# Designing a nanobody against a DUF4259 domain-containing protein

Target sequence: MGAWGTGIFENDDVLDWKADLLDSDDIELIEETIEEVLEEEYIDSDLASNALGAIEILAALQGSPGKEIMNNRSNTEDLYDWIDKHKGKGKKLISKAKRAVKKIKKDSELKELWEESEEYSICLNTIEDLENRL

Starting nanobody: QVQLVESGGGLVQAGGSLRLSCAASGFTFGIYAVWWYRQAPGKEREWVAAIRTNTGNTWYADSVKGRFTISRDNAKNTVYLQMNSLKPEDTAVYYCNVLEDSSGDDLNFYWGQGTQVTVSA

In silico complex, binder last:
Amino acid sequence: MGAWGTGIFENDDVLDWKADLLDSDDIELIEETIEEVLEEEYIDSDLASNALGAIEILAALQGSPGKEIMNNRSNTEDLYDWIDKHKGKGKKLISKAKRAVKKIKKDSELKELWEESEEYSICLNTIEDLENRL
Amino acid sequence: QVQLVESGGGLVQAGGSLRLSCAASGFTFGIYAVWWYRQAPGKEREWVAAIRTNTGNTWYADSVKGRFTISRDNAKNTVYLQMNSLKPEDTAVYYCNVLEDSSGDDLNFYWGQGTQVTVSA
């Protein structure tokens, strides 16, 4: 599965994960994904990508969506009804989400892949923008 | 009880300005964030602008950036959407959505009833 951009939803892994979320009636998948980051000693790029998507959606549920969700991109427009239905849910997860973002930034396969690319600073800015919205 | 009162809508010619208000009262906890949404006939509801009340941070849709400004009057517990350089495609019902802090696992949220903005050519 590949990535085609620097956005949180610009990869096949997070889009597959999103399809699973859209089939659900609650935020359990978001919670489970965040908790998995916190529990794992090694965070591979699939888990990191899915967790950043989960946390971006969580931020949107708290009323602070990022640019990818806000601007109706083809990868995120299907989330609008789901987010509206679940708005406000998951306040309790914000502390865990902050810890998960920091862990992914510090020590993950995704961070290692960014460091090998010429787009590292763009990727870092993207995650730091998310972090500031939590 | 919680009340949200939107106002300031109306008919305006293209190029004109309107200022929408969302006055909030009756909340038990602090206001966490306020969003403006709009929905045009036959279209899906879209996000327009937002403000996070504890930081003052603001966000705008690309379609309104540079033309619309969201702000808050803390003394009146009111959020404003200043809409300048209005275009016919800005015609829609505008809704405020308020997110209230809570003692529980989730935020509370409330929708206003909407205010009509019509921009004529």
């Amino acid at each position: 599965m590949g990535a085609w951009g620097t956005g949180i939803f610009e990869n096949d892994d997070v889009l597959d994960w999103k399809a699973d979320l859209l089939d659900s009636d609650d935020i359990e998948l978001i919670e489970e994904t965040i908790e998995e980051v916190l529990e794992e000693e090694y965070i591979d790029s699939d888990l990191a990508s899915n967790a950043l998507g989960a946390i971006e959606i969580l931020a949107a549920l708290q009323g602070s969506p990022g640019k990818e969700i806000m601007n109706n991109r083809s990868n995120t427009e299907d989330l609008y009804d789901w987010i509206d239905k679940h708005k406000g849910k998951g306040k309790k997860l914000i502390s865990k989400a902050k810890r998960a973002v920091k862990k992914i930034k510090k020590d993950s396969e995704l961070k290692e892949l960014w460091e090998e690319s010429e787009e590292y600073s763009i990727c870092l800015n993207t995650i730091e923008d998310l972090e500031n919205r939590l | 009880q919680v009340q949200l009162v939107e106002s300031g809508g109306g008919l305006v010619q293209a190029g004109g300005s309107l200022r929408l208000s969302c006055a909030a009262s009756g909340f038990t906890f602090g206001i966490y964030a306020v969003w403006w949404y709009r929905q045009a006939p036959g279209k899906e509801r879209e996000w327009v602008a937002a403000i996070r009340t504890n930081t003052g941070n603001t966000w705008y849709a690309d379609s309104v950036k540079g033309r619309f400004t969201i702000s808050r009057d803390n003394a009146k517990n009111t959020v404003y959407l200043q809409m300048n350089s209005l275009k016919p495609e800005d015609t829609a019902v505008y809704y405020c959505n308020v997110l209230e802090d809570s003692s529980g696992d989730d935020l509370n949220f409330y929708w206003g009833q909407g205010t009509q903005v019509t921009v004529s050519a």

The site on this DUF4259 domain-containing protein spans helices and loops around target Q62–R73, Y80–K92 and R133. The nanobody's CDR3 runs along the lysine-rich target K87–K92, CDR2 meets target S64 and R133, and CDR1 and the framework also contribute.

Numbering is sequential along each chain, and residues belong to the nanobody unless marked as the target's. All structures and binding outcomes here are computed predictions, not laboratory measurements. Each round makes substitutions in the reference, the best design so far.

## CDR3 and the target's lysines

Problem 1. Is predicted binding worse or better with S102->E and D106->S?

Solution. Far worse. In the reference, the S102 backbone hydrogen-bonds to target K91, while D106 rests against target K89 and bonds to the target G90 backbone. The variant cannot be placed reliably, so neither substitution can be singled out.

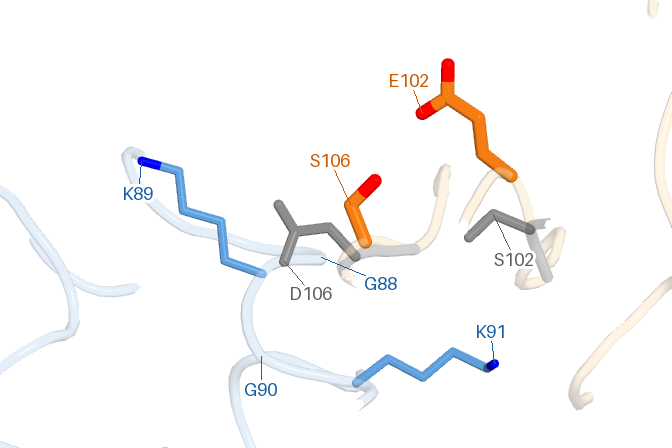
D106->S and S102->E beside target G88–K91, with old side chains gray, new ones orange and target residues blue. The close-ups each come from a single predicted structure, whose polar contacts are dashed; a bond that most other predictions lack is treated as absent in the text.

Problem 2. Are D101->W, D106->Q and L107->D a help, a hindrance or neither?

Solution. A large hindrance to predicted binding. D101 normally forms a salt bridge with target K91, and L107 lies against target Q62, G88 and K91. Losing an ion pair and charging a packed position could both be costly, but no dependable pose emerges to confirm this.

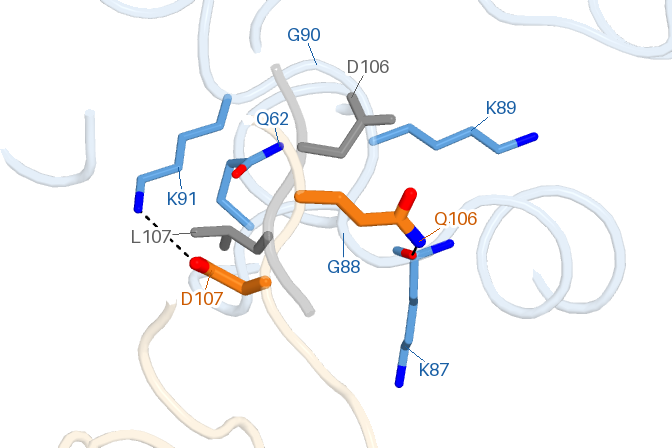
L107->D and D106->Q near target Q62 and K87–K91.

## The CDRs around target Q62, K87 and R133

Problem 3. Do N54->G and L99->F leave the target bound more firmly?

Solution. Yes, more firmly in the prediction, and this becomes the reference. Position 54 has no lasting contact either way. F99 keeps leucine's contacts with target Q62 and K87 and adds target G63 and G88. The ring plausibly fits against these glycines, though N54->G may contribute indirectly.

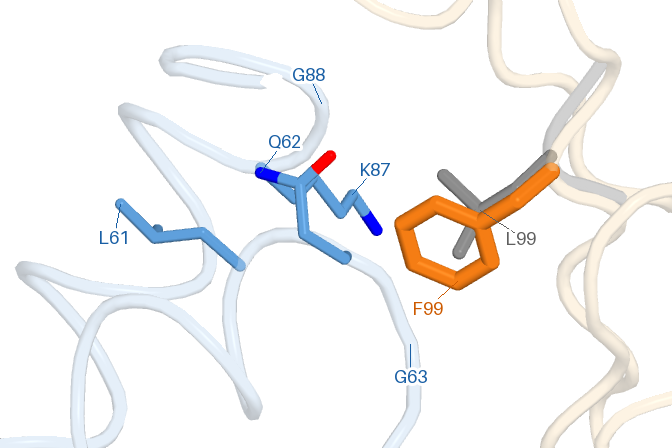
L99->F among target L61–G63, K87 and G88.

Problem 4. How do N57->R and F99->W look for binding?

Solution. Poor; modelled binding deteriorates sharply. N57 only grazes target N132, whereas R57 pairs with target D129 but approaches the positive target R133. W99 gains target L61 and loses target G88. Charge repulsion or an oversized ring could be responsible.

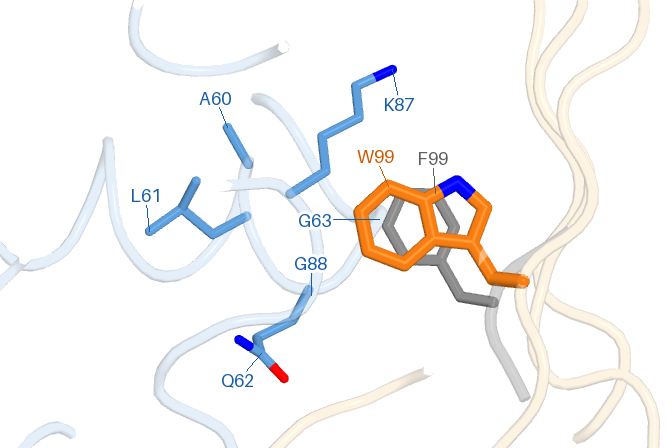
F99->W beside target A60–G63, K87 and G88.

Problem 5. Is predicted binding worse or better with Y32->D and N97->W?

Solution. Worse. Y32 leans on target Q62, which D32 scarcely reaches. W97 turns a marginal contact with target K87 into packing on target D84 and K87, but W47 loses target Y80. The added bulk apparently fails to offset the lost aromatic contacts.

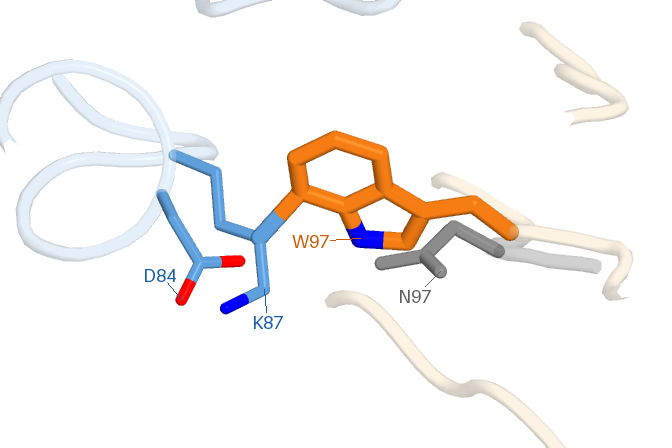
N97->W next to target D84 and K87.

Problem 6. What is the verdict on R52->I: help, hindrance or neither?

Solution. A major hindrance to computed binding. R52 hydrogen-bonds to target S64 and the target R133 backbone. Isoleucine touches both, but its side chain cannot donate hydrogen bonds; F99 also loses target G88. This lone substitution suggests that packing cannot replace arginine's polar bonds here.

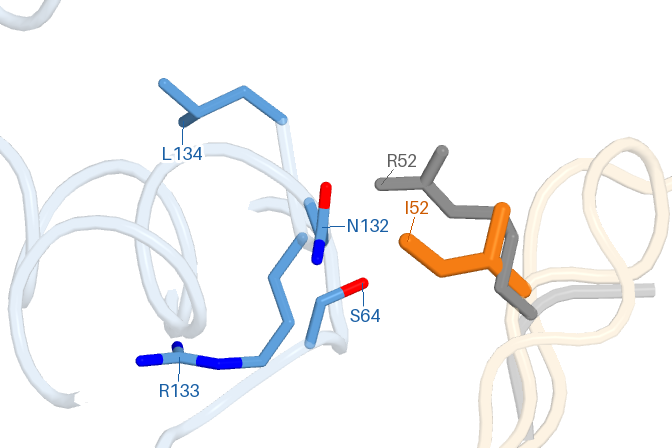
R52->I near target S64 and N132–L134.

Problem 7. Is the target held more firmly with W35->F and L107->V?

Solution. No, it is predicted to be held far less firmly. W35 skims target G63 and K87, while F35 sits against target G63 and P65. V107 retains leucine's partners. Elsewhere, some contacts form, but D62 loses a hydrogen bond to target N71 and F99 loses target G88. These mixed changes do not readily explain so large a drop.

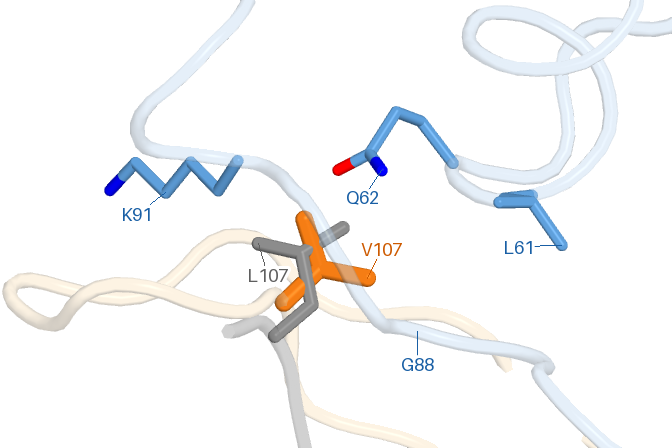
L107->V among target L61, Q62, G88 and K91.

Problem 8. How do W59->Q and F109->V look?

Solution. Promising: predicted binding improves, and both enter the reference. Q59 keeps tryptophan's contact with target R133 but drops target S64, and V109 still meets target K87. N57 gains a hydrogen bond to the target N132 backbone, while F99 loses target G88. Smaller side chains may let the loops settle differently.

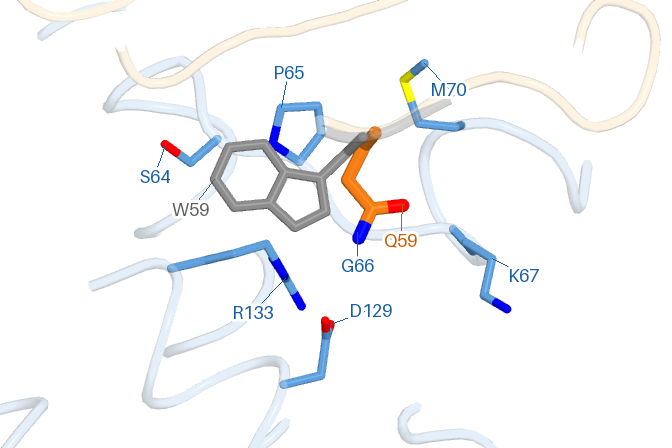
W59->Q near target S64–K67, M70, D129 and R133.

Problem 9. Is modelled binding worse or better with D101->S and D106->S?

Solution. Worse. S101 gives up the salt bridge to target K91, and S106 only brushes the loop that D106 grips. D105 also loses its salt bridge to target K92. New hydrogen bonds from S102 and G104 to target K91 seem insufficient to replace acids facing lysines.

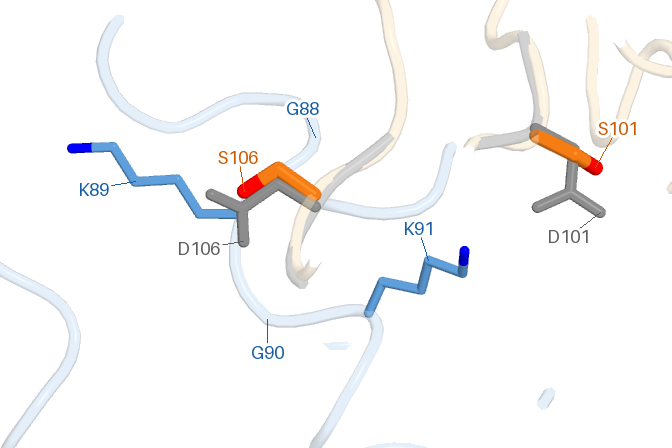
D106->S and D101->S along target G88–K91.

Problem 10. Do Q59->K and F99->K help, hinder or do neither?

Solution. They greatly hinder predicted binding. In the reference, Q59 touches target R133, and F99 touches target Q62, G63 and K87. Both new lysines would therefore face positive charges. Repulsion is plausible, although the variant's placement is too uncertain to tell.

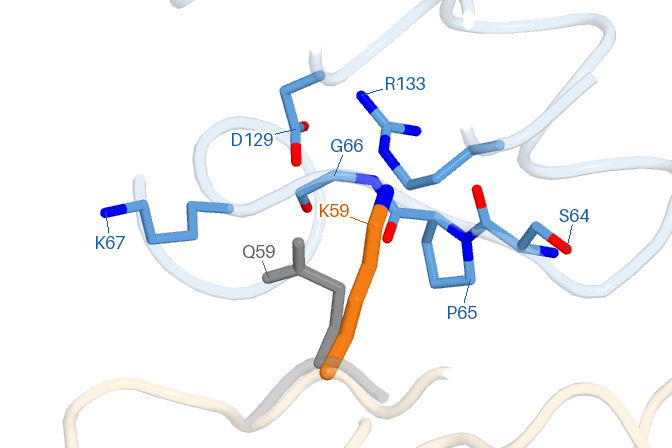
Q59->K, overlaid on the reference's pose, near target S64–K67, D129 and R133.

Problem 11. Does T53->F leave the target bound more firmly?

Solution. Yes, according to the prediction, and it joins the reference. Neither side chain makes a stable target contact. F99 regains target G88 and W35 loses target I83, so an indirect effect is possible, but the contacts leave the gain unexplained.

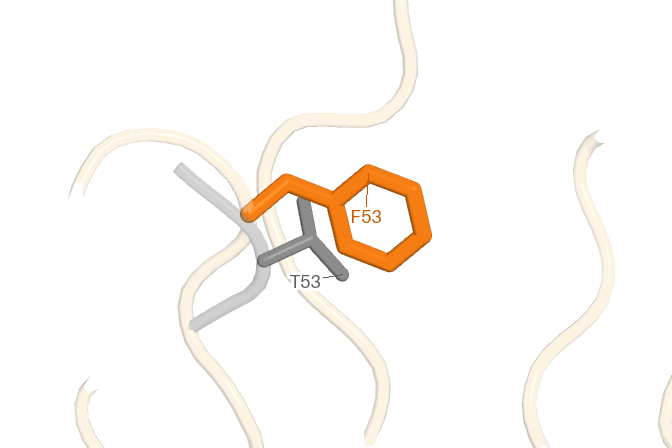
T53->F, with no target residue close enough to draw.

## The flanks of CDR3

Problem 12. How do N97->D, S102->G and S103->D look for binding?

Solution. Promising: computed binding improves, and all three carry forward. Where N97 hardly reaches target K87, D97 forms a salt bridge, despite the nearby negative target D84. G102 preserves the backbone bond to target K91, D103 newly grazes that lysine, and G104 adds a backbone bond to it. Both charge pairing and loop flexibility may contribute.

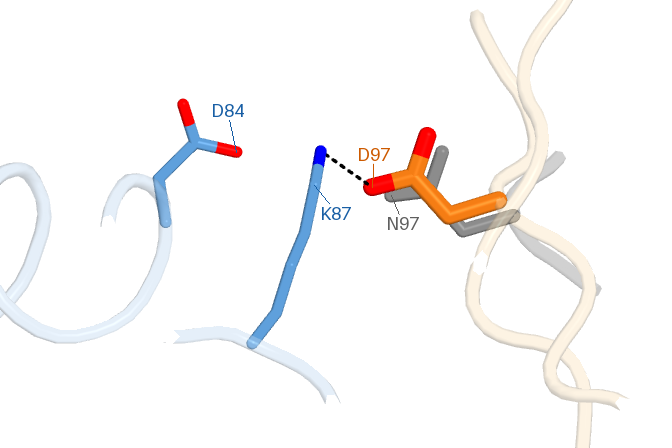
N97->D beside target D84 and K87.

Problem 13. Is predicted binding worse or better with G30->S and V109->H?

Solution. Far worse. Position 30 has no persistent contact in either form, and H109 meets target K87 as valine does. The contacts offer no explanation, though histidine's polarity or a change in CDR1 shape might matter.

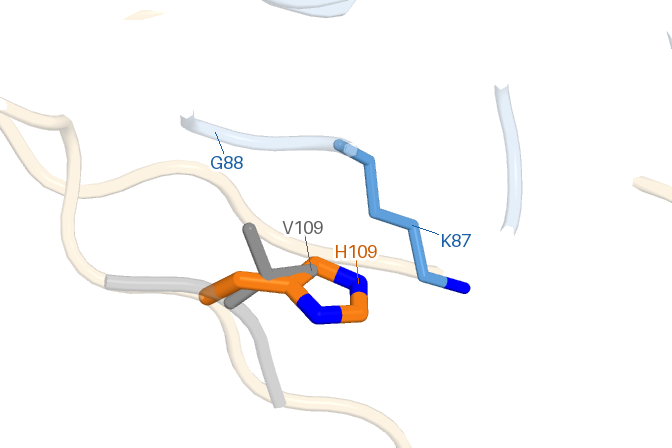
V109->H near target K87 and G88.

Problem 14. What is the verdict on D97->N with V109->D?

Solution. A large hindrance to expected binding. The salt bridge to target K87 moves from position 97 to 109, while N97 hydrogen-bonds to that lysine. W35 loses target K87, and R45 loses its ion pair with target D81. Where the acid sits appears to matter.

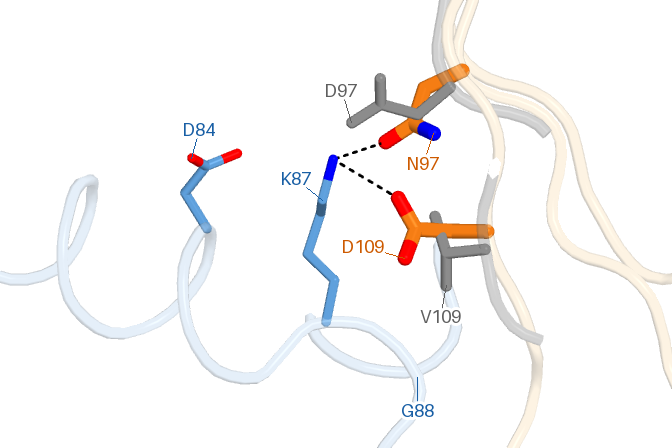
D97->N and V109->D around target D84, K87 and G88.

Problem 15. Do N57->S, F99->W and L107->V give a firmer hold?

Solution. No, a much weaker predicted hold. S57 loses a faint contact with target N132, W99 again trades target G88 for target L61, and V107 keeps its backbone bond but loses target Q62. As in round 4, A33 loses target G63, suggesting that tryptophan crowds this patch, although neither round isolates it.

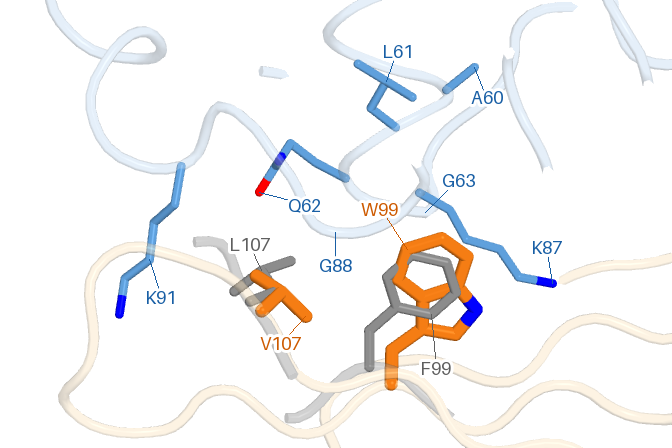
F99->W and L107->V beside target A60–G63, K87, G88 and K91.

## The whole interface

The best design comes from round 12 and is predicted to bind far better than the start. It carries T53->F, N54->G, W59->Q, N97->D, L99->F, S102->G, S103->D and F109->V.

Final nanobody: QVQLVESGGGLVQAGGSLRLSCAASGFTFGIYAVWWYRQAPGKEREWVAAIRFGTGNTQYADSVKGRFTISRDNAKNTVYLQMNSLKPEDTAVYYCDVFEDGDGDDLNVYWGQGTQVTVSA

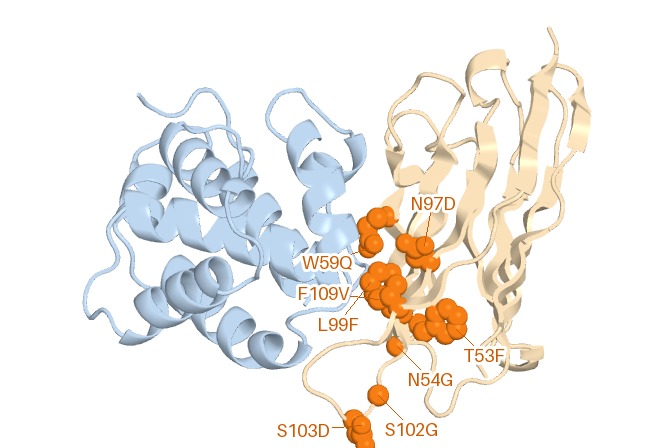
The final complex, with the target pale blue, the nanobody pale orange and side chains that differ from the start as orange spheres.

The predictions favor an acidic CDR3 along the target's lysines: D97 facing target K87, D101 facing target K91, and D105 and D106 following target K89–K92. They also favor nonpolar packing of the right size, with F99 and L107 between target Q62 and G88, and V109 against target K87. In CDR2, the clearest evidence supports R52 as a hydrogen-bond donor to the target R133 backbone, and F53 despite its lack of direct contact. Aromatic Y32, W35 and W47 and the salt bridges of R45 and D62 complete the interface.

The predictions disfavor stripping acids from CDR3, adding positive charge near target K87 or R133, and making position 52 hydrophobic. Designs with tryptophan at 99, a shorter residue at 107, or histidine or aspartate at 109 also fare badly, though each of those substitutions comes with others that may share the blame.